# An antibody Fv against a plant acyl-CoA N-acyltransferase

This site on an acyl-CoA N-acyltransferase from Magnoliopsida presents two kinds of chemistry at once. Its strands expose aromatic and aliphatic side chains, while the surrounding loops and helices carry arginine, lysine and serine. A binder has to cover the nonpolar surface and also compensate the polar groups for any water they lose.

The target sequence: MATSGAATGSSSPPEGEVPKIVWNERQGRFETEDKKAYLGYVLRQDGKVMDIVHTFVPSSKRGMGLASHLCVAAFNHAESHSLSVIPSCSYVSARDLRVEA

The starting Fv: VH: EVQLVQSGAEVKKPGSSVKVSCKASGGTFRDYGVSWVRQAPGQGLEWMGVIQLINGETNYAQKFQGRVTITADESTSTAYMELSSLRSEDTAVYYCARFFRFGFESEYWGQGTLVTVSS VL: NFMLTQPHSVSESPGKTVTISCTRSSGQIEDDQVQWYQQRPGSAPTTVIYEDDKRPSGVPDRFSGSIDSSSNSASLTISGLKTEDEADYYCQSGEDPLSPSVFGGGTKLTVL

A model of the two together, with the target as the first chain:
């Protein structure tokens, strides 16, 4: 995969407390264990392209770098499954998650 | 252009059932959810339930559990809401709303269907 | 289950600012999503705020939403009031679009 646009512009994870991100394949989401924060995707082109289409973090969880953790989980998953990524979600495309190709 | 067109008004007797349809145009069917919301005359909005179109999974408000069934037919791009064991208190305008299954940013509502339950 | 309580009515003059509150009875409002809907007489509702503070395309920026965790409430604020803003306004909250959700009782806004 040529793109590695994760993690730019987010705060560092809190020391000693890294949120666990769970893959919910049935719903097409990466989410926190309580399901309150999530990143939604749609698989396109016969499952070869992960189109990241939505990110939501409730106000109670903001300031913890969760959106960045969700993006990293999604990009790591795409890489390990040889998927291309389209960052259609405004958060992902606007956060300068681009890394050198 | 996205449009949601609902079936026409119905008059029903207590104890019967009603099935309201909601036909959507535009967008990829599987990307959406459809919720049903009713409004009794002079009253506020009341959420009834939702269906996720990719897999047919539903969630219902506790008040309607056991009486409401929400279904969808991808081939016709139509969602349905069936409410059974009707009572006069079920007289309301029934709305469908279609939204992207992950967020509310592209939510559209049907025109509403009046269901009148009277003896 | 929880309830969302709104004032029954509010009124304000054109050009002024109004705030409509939405108070959650149990659980934390900041843990879920809040939407705001406008409904004119005889019409279906339309979304004016989603996910706490975001505006759909076409909604003017004089509509804004906010969350106040200390009072367990959400607010819809409409600045620069116009006569066309006269409508009923509903808050709605739930975990996500596919989870059970609750509507507030509605607030009638009169623009004098």

All structures and binding outcomes here come from computation, not experiment. The prefixes H: and L: mark the antibody's heavy and light chains, and unprefixed residues belong to the target. Numbering is sequential along each chain. Each design is built on, and compared with, the best so far, called the working design.

## The heavy-chain loops and CDR-L3

The first design makes H:Q52T in CDR-H2, where the glutamine only grazes Gln27. Predicted affinity is about the same, and the starting Fv remains the working design. The shorter threonine has no lasting contact, suggesting that the touch contributes little.

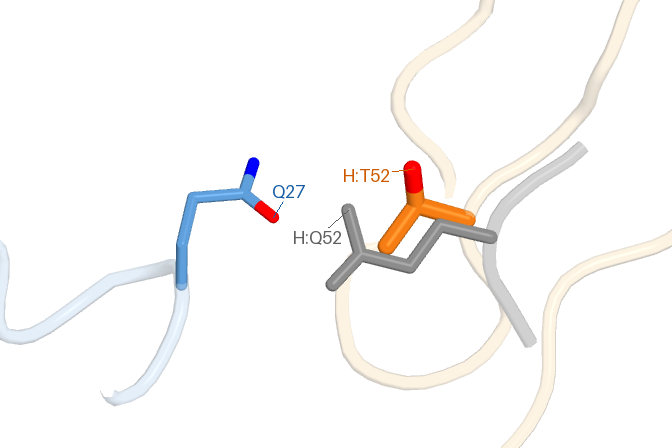
H:Q52T beside Gln27, with the old side chain in gray, the new one in orange and the target in blue. These views use one predicted model apiece and draw its polar contacts as dashes; the text follows the consensus of the predictions, so the two can differ.

H:F102D replaces a CDR-H3 phenylalanine that lies against Gly28, Arg29, Gly40, Tyr41, Val53 and His54, with backbone hydrogen bonds to Tyr38 and His54. The substitution is computed to be roughly neutral and is not kept. Aspartate merely brushes Val53 and His54, while in CDR-L3, L:Pro97 settles against Tyr38 and L:Leu98 against Arg29. A shifted pose may compensate, although other light-chain bonds to Tyr38 and Lys36 are lost.

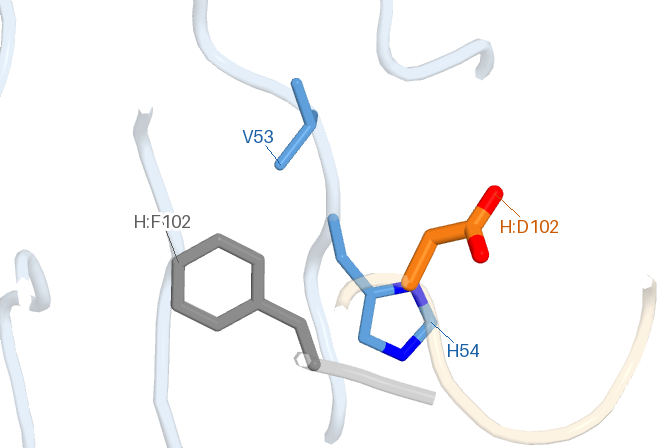
H:F102D near Val53 and His54, with the old binder superposed on the new pose.

In CDR-L3, L:P97L changes a proline in light contact with Tyr38. This is expected to reduce affinity, so proline stays. Leucine finds no steady partner, and the neighboring salt bridges, L:Glu95 to Lys36 and L:Asp96 to Arg29, disappear. The rigid proline probably helps hold the loop in shape.

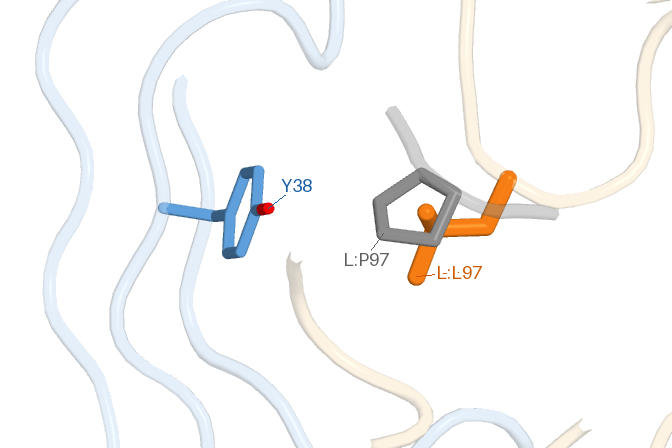
L:P97L next to Tyr38.

## CDR-L1 and the strand surface

L:E30A trims a CDR-L1 glutamate that rests against Ser60 and hydrogen-bonds through its backbone to Ser59 and Ser60. The change is computed to be favorable, and this becomes the working design. Alanine keeps all of those contacts, so the carboxylate appears dispensable. Elsewhere, L:Pro97 closes on Tyr38, L:Gln33 loses its bond to that tyrosine, and L:Glu95 trades its salt bridge and packing with Lys36 for a backbone hydrogen bond. The source of the gain is unclear, though alanine may hold the same backbone contacts at a lower desolvation cost.

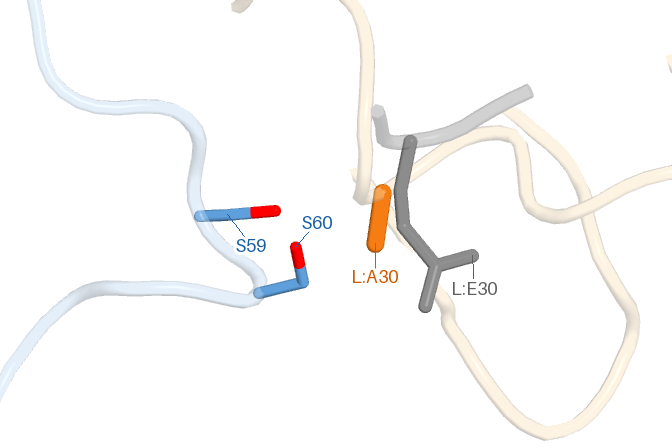
L:E30A alongside Ser59 and Ser60.

H:F102S removes the ring that spans the target's strands, including Gly28, Gly40 and Val53. Affinity is expected to fall, and the design is set aside. Serine retains only the backbone bond to Tyr38, while H:Asp31 gains a salt bridge to Arg44. Lost packing is a plausible cost but an incomplete explanation, since aspartate gives up most of that packing with no predicted penalty.

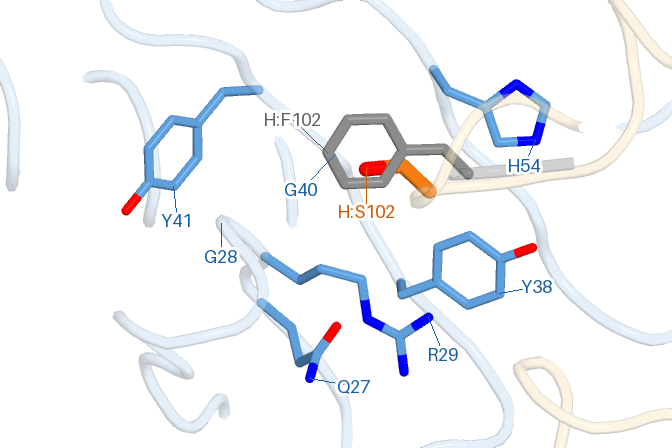
H:F102S among Gln27, Gly28, Arg29, Tyr38, Gly40, Tyr41 and His54.

## The interface rim

L:K54M alters a CDR-L2 lysine with no persistent target contact. Computed affinity hardly moves, so lysine is retained. Methionine skims Arg95 and Arg98, and L:Asp53 forms a salt bridge with Arg98. These peripheral contacts may be too exposed to solvent to add much.

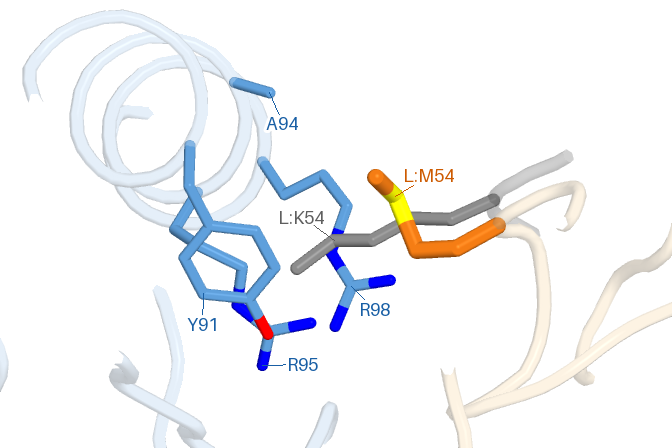
L:K54M with Tyr91, Ala94, Arg95 and Arg98.

H:E105D shortens a CDR-H3 glutamate that likewise has no regular partner on the target. The substitution is computed to be unfavorable and is dropped. Aspartate also stays clear of the target, and the only changes are added packing elsewhere, so the contacts do not explain the result.

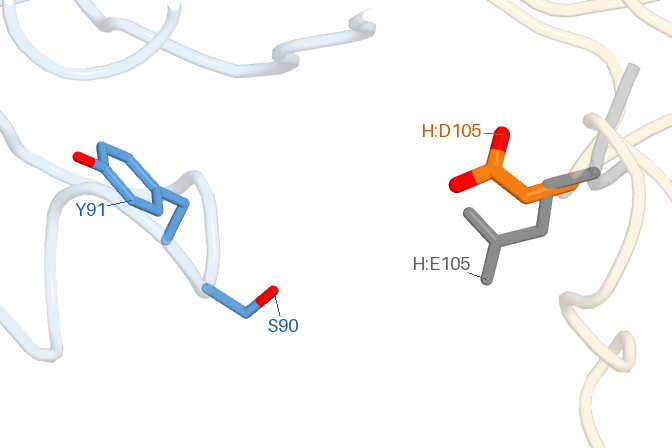
H:E105D shown with Ser90 and Tyr91.

## Around His54, Ser60 and CDR-H3

L:E51L replaces a CDR-L2 glutamate that hydrogen-bonds to His54 and leans on Phe56. It is expected to reduce affinity sharply, and glutamate stays. Leucine still meets Phe56, but its side chain cannot bond to the histidine. The likely cost is a polar target group covered without a suitable partner.

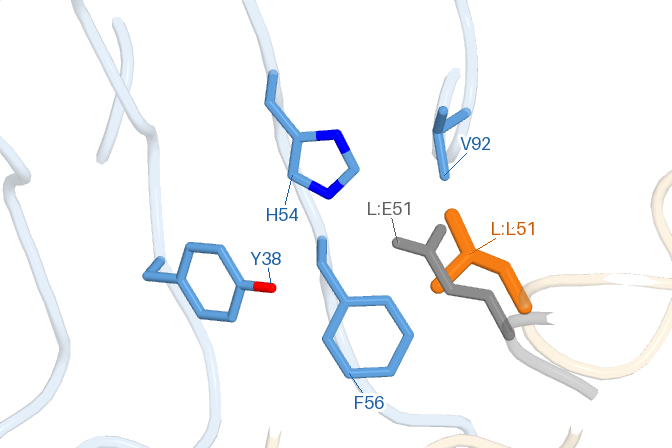
L:E51L amid Tyr38, His54, Phe56 and Val92.

In CDR-L1, L:D31W puts tryptophan in place of an aspartate hydrogen-bonded to Ser60. This design is computed to be strongly unfavorable and is discarded. The indole makes only glancing contact with Lys36, Pro58 and Ser60. The Ser60 bond is gone, as is a bond from the L:Ala30 backbone to Ser59, suggesting that the bulky ring disturbs its neighbor's fit.

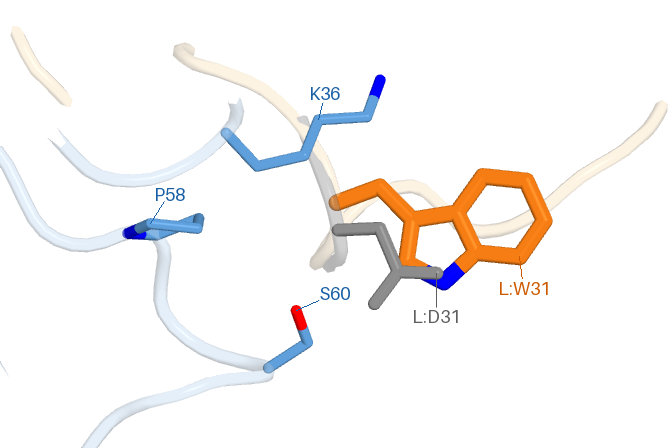
L:D31W near Lys36, Pro58 and Ser60.

H:E105L places a nonpolar side chain at the CDR-H3 position where glutamate stands clear of the target. The expected effect is reduced affinity, so the working design is unchanged. Leucine makes no stable contact either, and H:Phe102 loses its backbone bond to His54. Because aspartate is also disfavored, glutamate's length and charge together may support the loop's conformation.

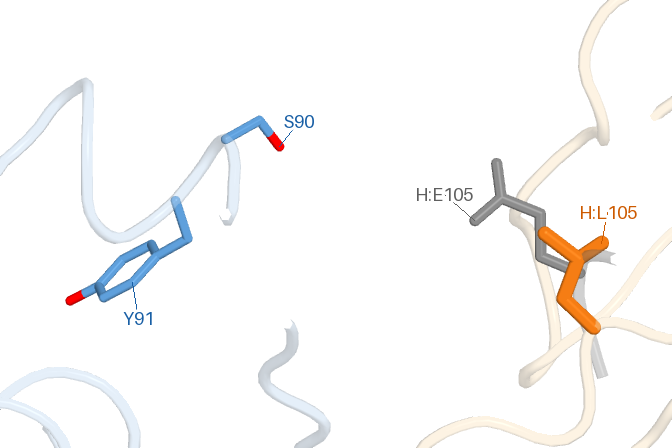
H:E105L shown with Ser90 and Tyr91.

L:E51R reverses the charge of the glutamate that engages His54 and Phe56. It is computed to be highly unfavorable and is not carried forward. Yet arginine hydrogen-bonds to His54 and the Thr55 backbone, and lies against both His54 and Phe56. Taken with leucine, this suggests that the position needs the carboxylate itself, whose charge, size and ability to accept hydrogen bonds neither replacement reproduces.

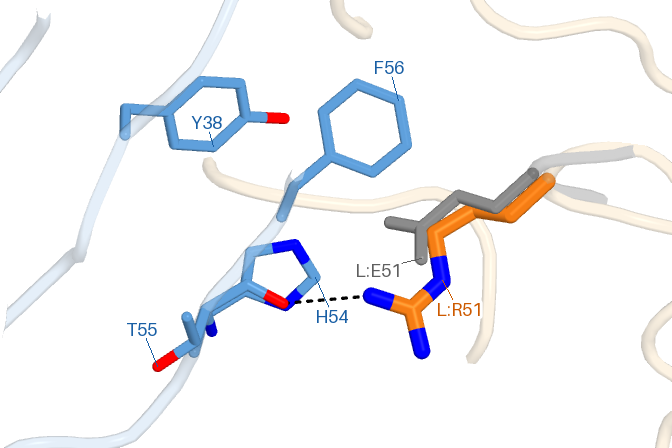
L:E51R with Tyr38, His54, Thr55 and Phe56.

L:D31Y exchanges the aspartate bonded to Ser60 for tyrosine. This is expected to reduce affinity, and aspartate is kept. The ring fits against Lys36, Ser60 and Lys61, and new polar contacts appear elsewhere, but the position loses its Ser60 hydrogen bond. Both aromatics give up that bond and a negative charge near lysines, which packing apparently does not repay.

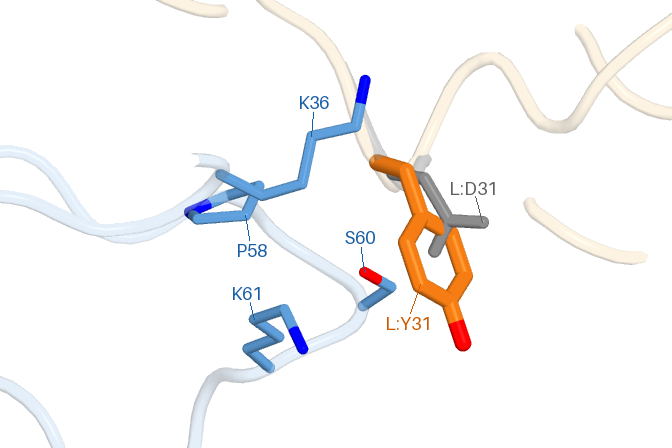
L:D31Y beside Lys36, Ser60 and Lys61.

## From Arg26 across the strands to Arg62

H:E57D shortens a CDR-H2 glutamate that forms a salt bridge with Arg26 and a hydrogen bond with Gln27. It is expected to enhance affinity and joins L:E30A in the working design. Aspartate preserves both interactions, and H:Asn55 now rests against Arg26. The shorter acid may draw the loop closer while giving up less flexibility on binding.

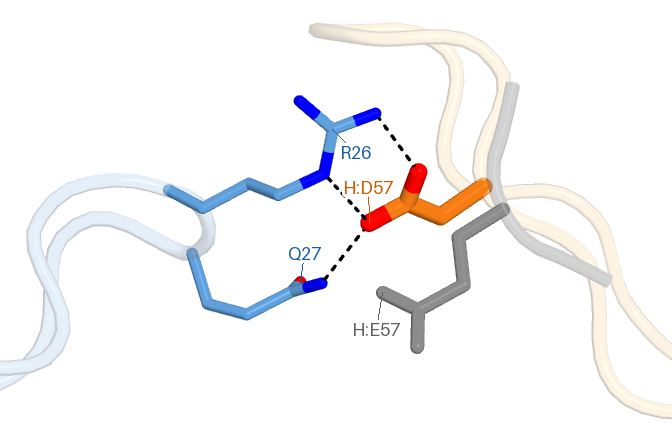
H:E57D facing Arg26 and Gln27.

H:F102Q introduces an amide where phenylalanine covers the strands and bonds through its backbone to Tyr38 and His54. The result is computed to be unfavorable, so phenylalanine remains. Glutamine hydrogen-bonds to Arg29 and the backbones of Gln27, Gly28 and Tyr41, but its packing shrinks to Gly40 and Val53, and the original backbone bonds vanish. As with serine, polar contacts seem not to replace the ring. The neutral aspartate result may depend on its altered pose or the earlier sequence background.

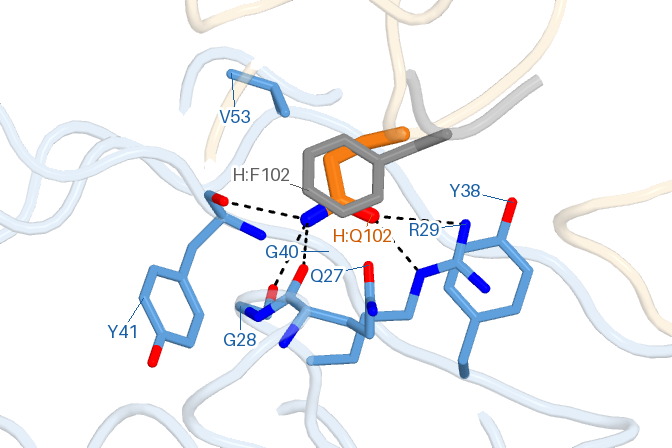
H:F102Q among Gln27, Gly28, Arg29, Tyr38, Gly40, Tyr41 and Val53.

L:D52Y replaces a CDR-L2 aspartate that forms a salt bridge with Arg62. The substitution is computed to be favorable and enters the working design. Tyrosine lies along Phe56, Pro58, Ser59 and Arg62 and hydrogen-bonds to the Ser59 backbone. L:Gln33 regains its bond to Tyr38, while H:Asp57 loses its bond to Gln27, and L:Ala30 and L:Glu95 give up some backbone bonding. Broad packing with a polar anchor probably outweighs an exposed ion pair.

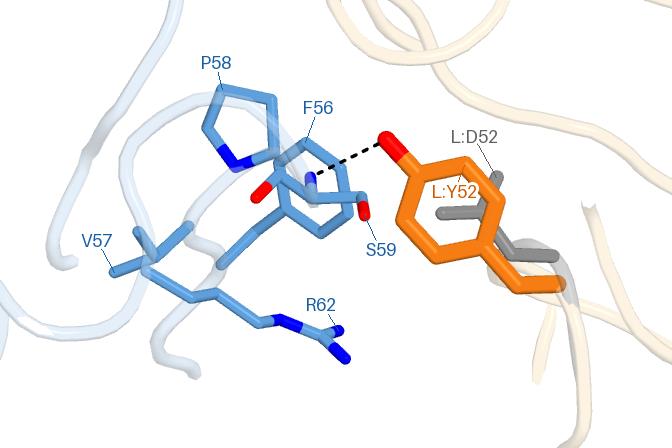
L:D52Y with Phe56, Val57, Pro58, Ser59 and Arg62.

## The whole interface

The best design of the series combines L:E30A, H:E57D and L:D52Y. Together they are expected to enhance affinity greatly over the start, and the interface is modelled with confidence.

Its sequence: VH: EVQLVQSGAEVKKPGSSVKVSCKASGGTFRDYGVSWVRQAPGQGLEWMGVIQLINGDTNYAQKFQGRVTITADESTSTAYMELSSLRSEDTAVYYCARFFRFGFESEYWGQGTLVTVSS VL: NFMLTQPHSVSESPGKTVTISCTRSSGQIADDQVQWYQQRPGSAPTTVIYEYDKRPSGVPDRFSGSIDSSSNSASLTISGLKTEDEADYYCQSGEDPLSPSVFGGGTKLTVL

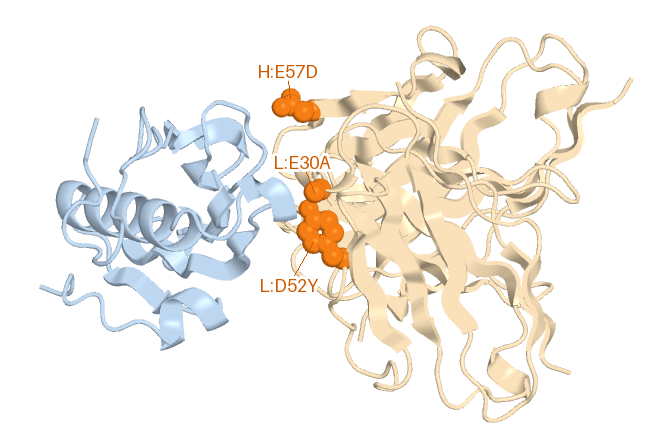
The final complex, with the target in pale blue, the binder in pale orange and the side chains from L:E30A, H:E57D and L:D52Y as orange spheres.

The predictions favor aromatic side chains where they can lie along the target: H:Phe102 across the strands, with H:Phe100 against Val53, and L:Tyr52 between Phe56 and Arg62. They favor carboxylates at L:Glu51, facing His54, and L:Asp31, facing Ser60. Further acids meet the basic border, with the short H:Asp57 at Arg26, L:Asp96 at Arg29, and L:Asp32 and L:Glu95 at Lys36, although the last three are not varied here. A small side chain suits L:Ala30, where the backbone does the bonding, and L:Pro97 and H:Glu105 are best retained, possibly for loop shape.

The predictions disfavor leucine or arginine in place of L:Glu51, bulky aromatics in place of L:Asp31, and serine or glutamine in place of H:Phe102. Added contacts alone are a poor guide on this target, especially when they cost the carboxylates that pair with His54 and Ser60.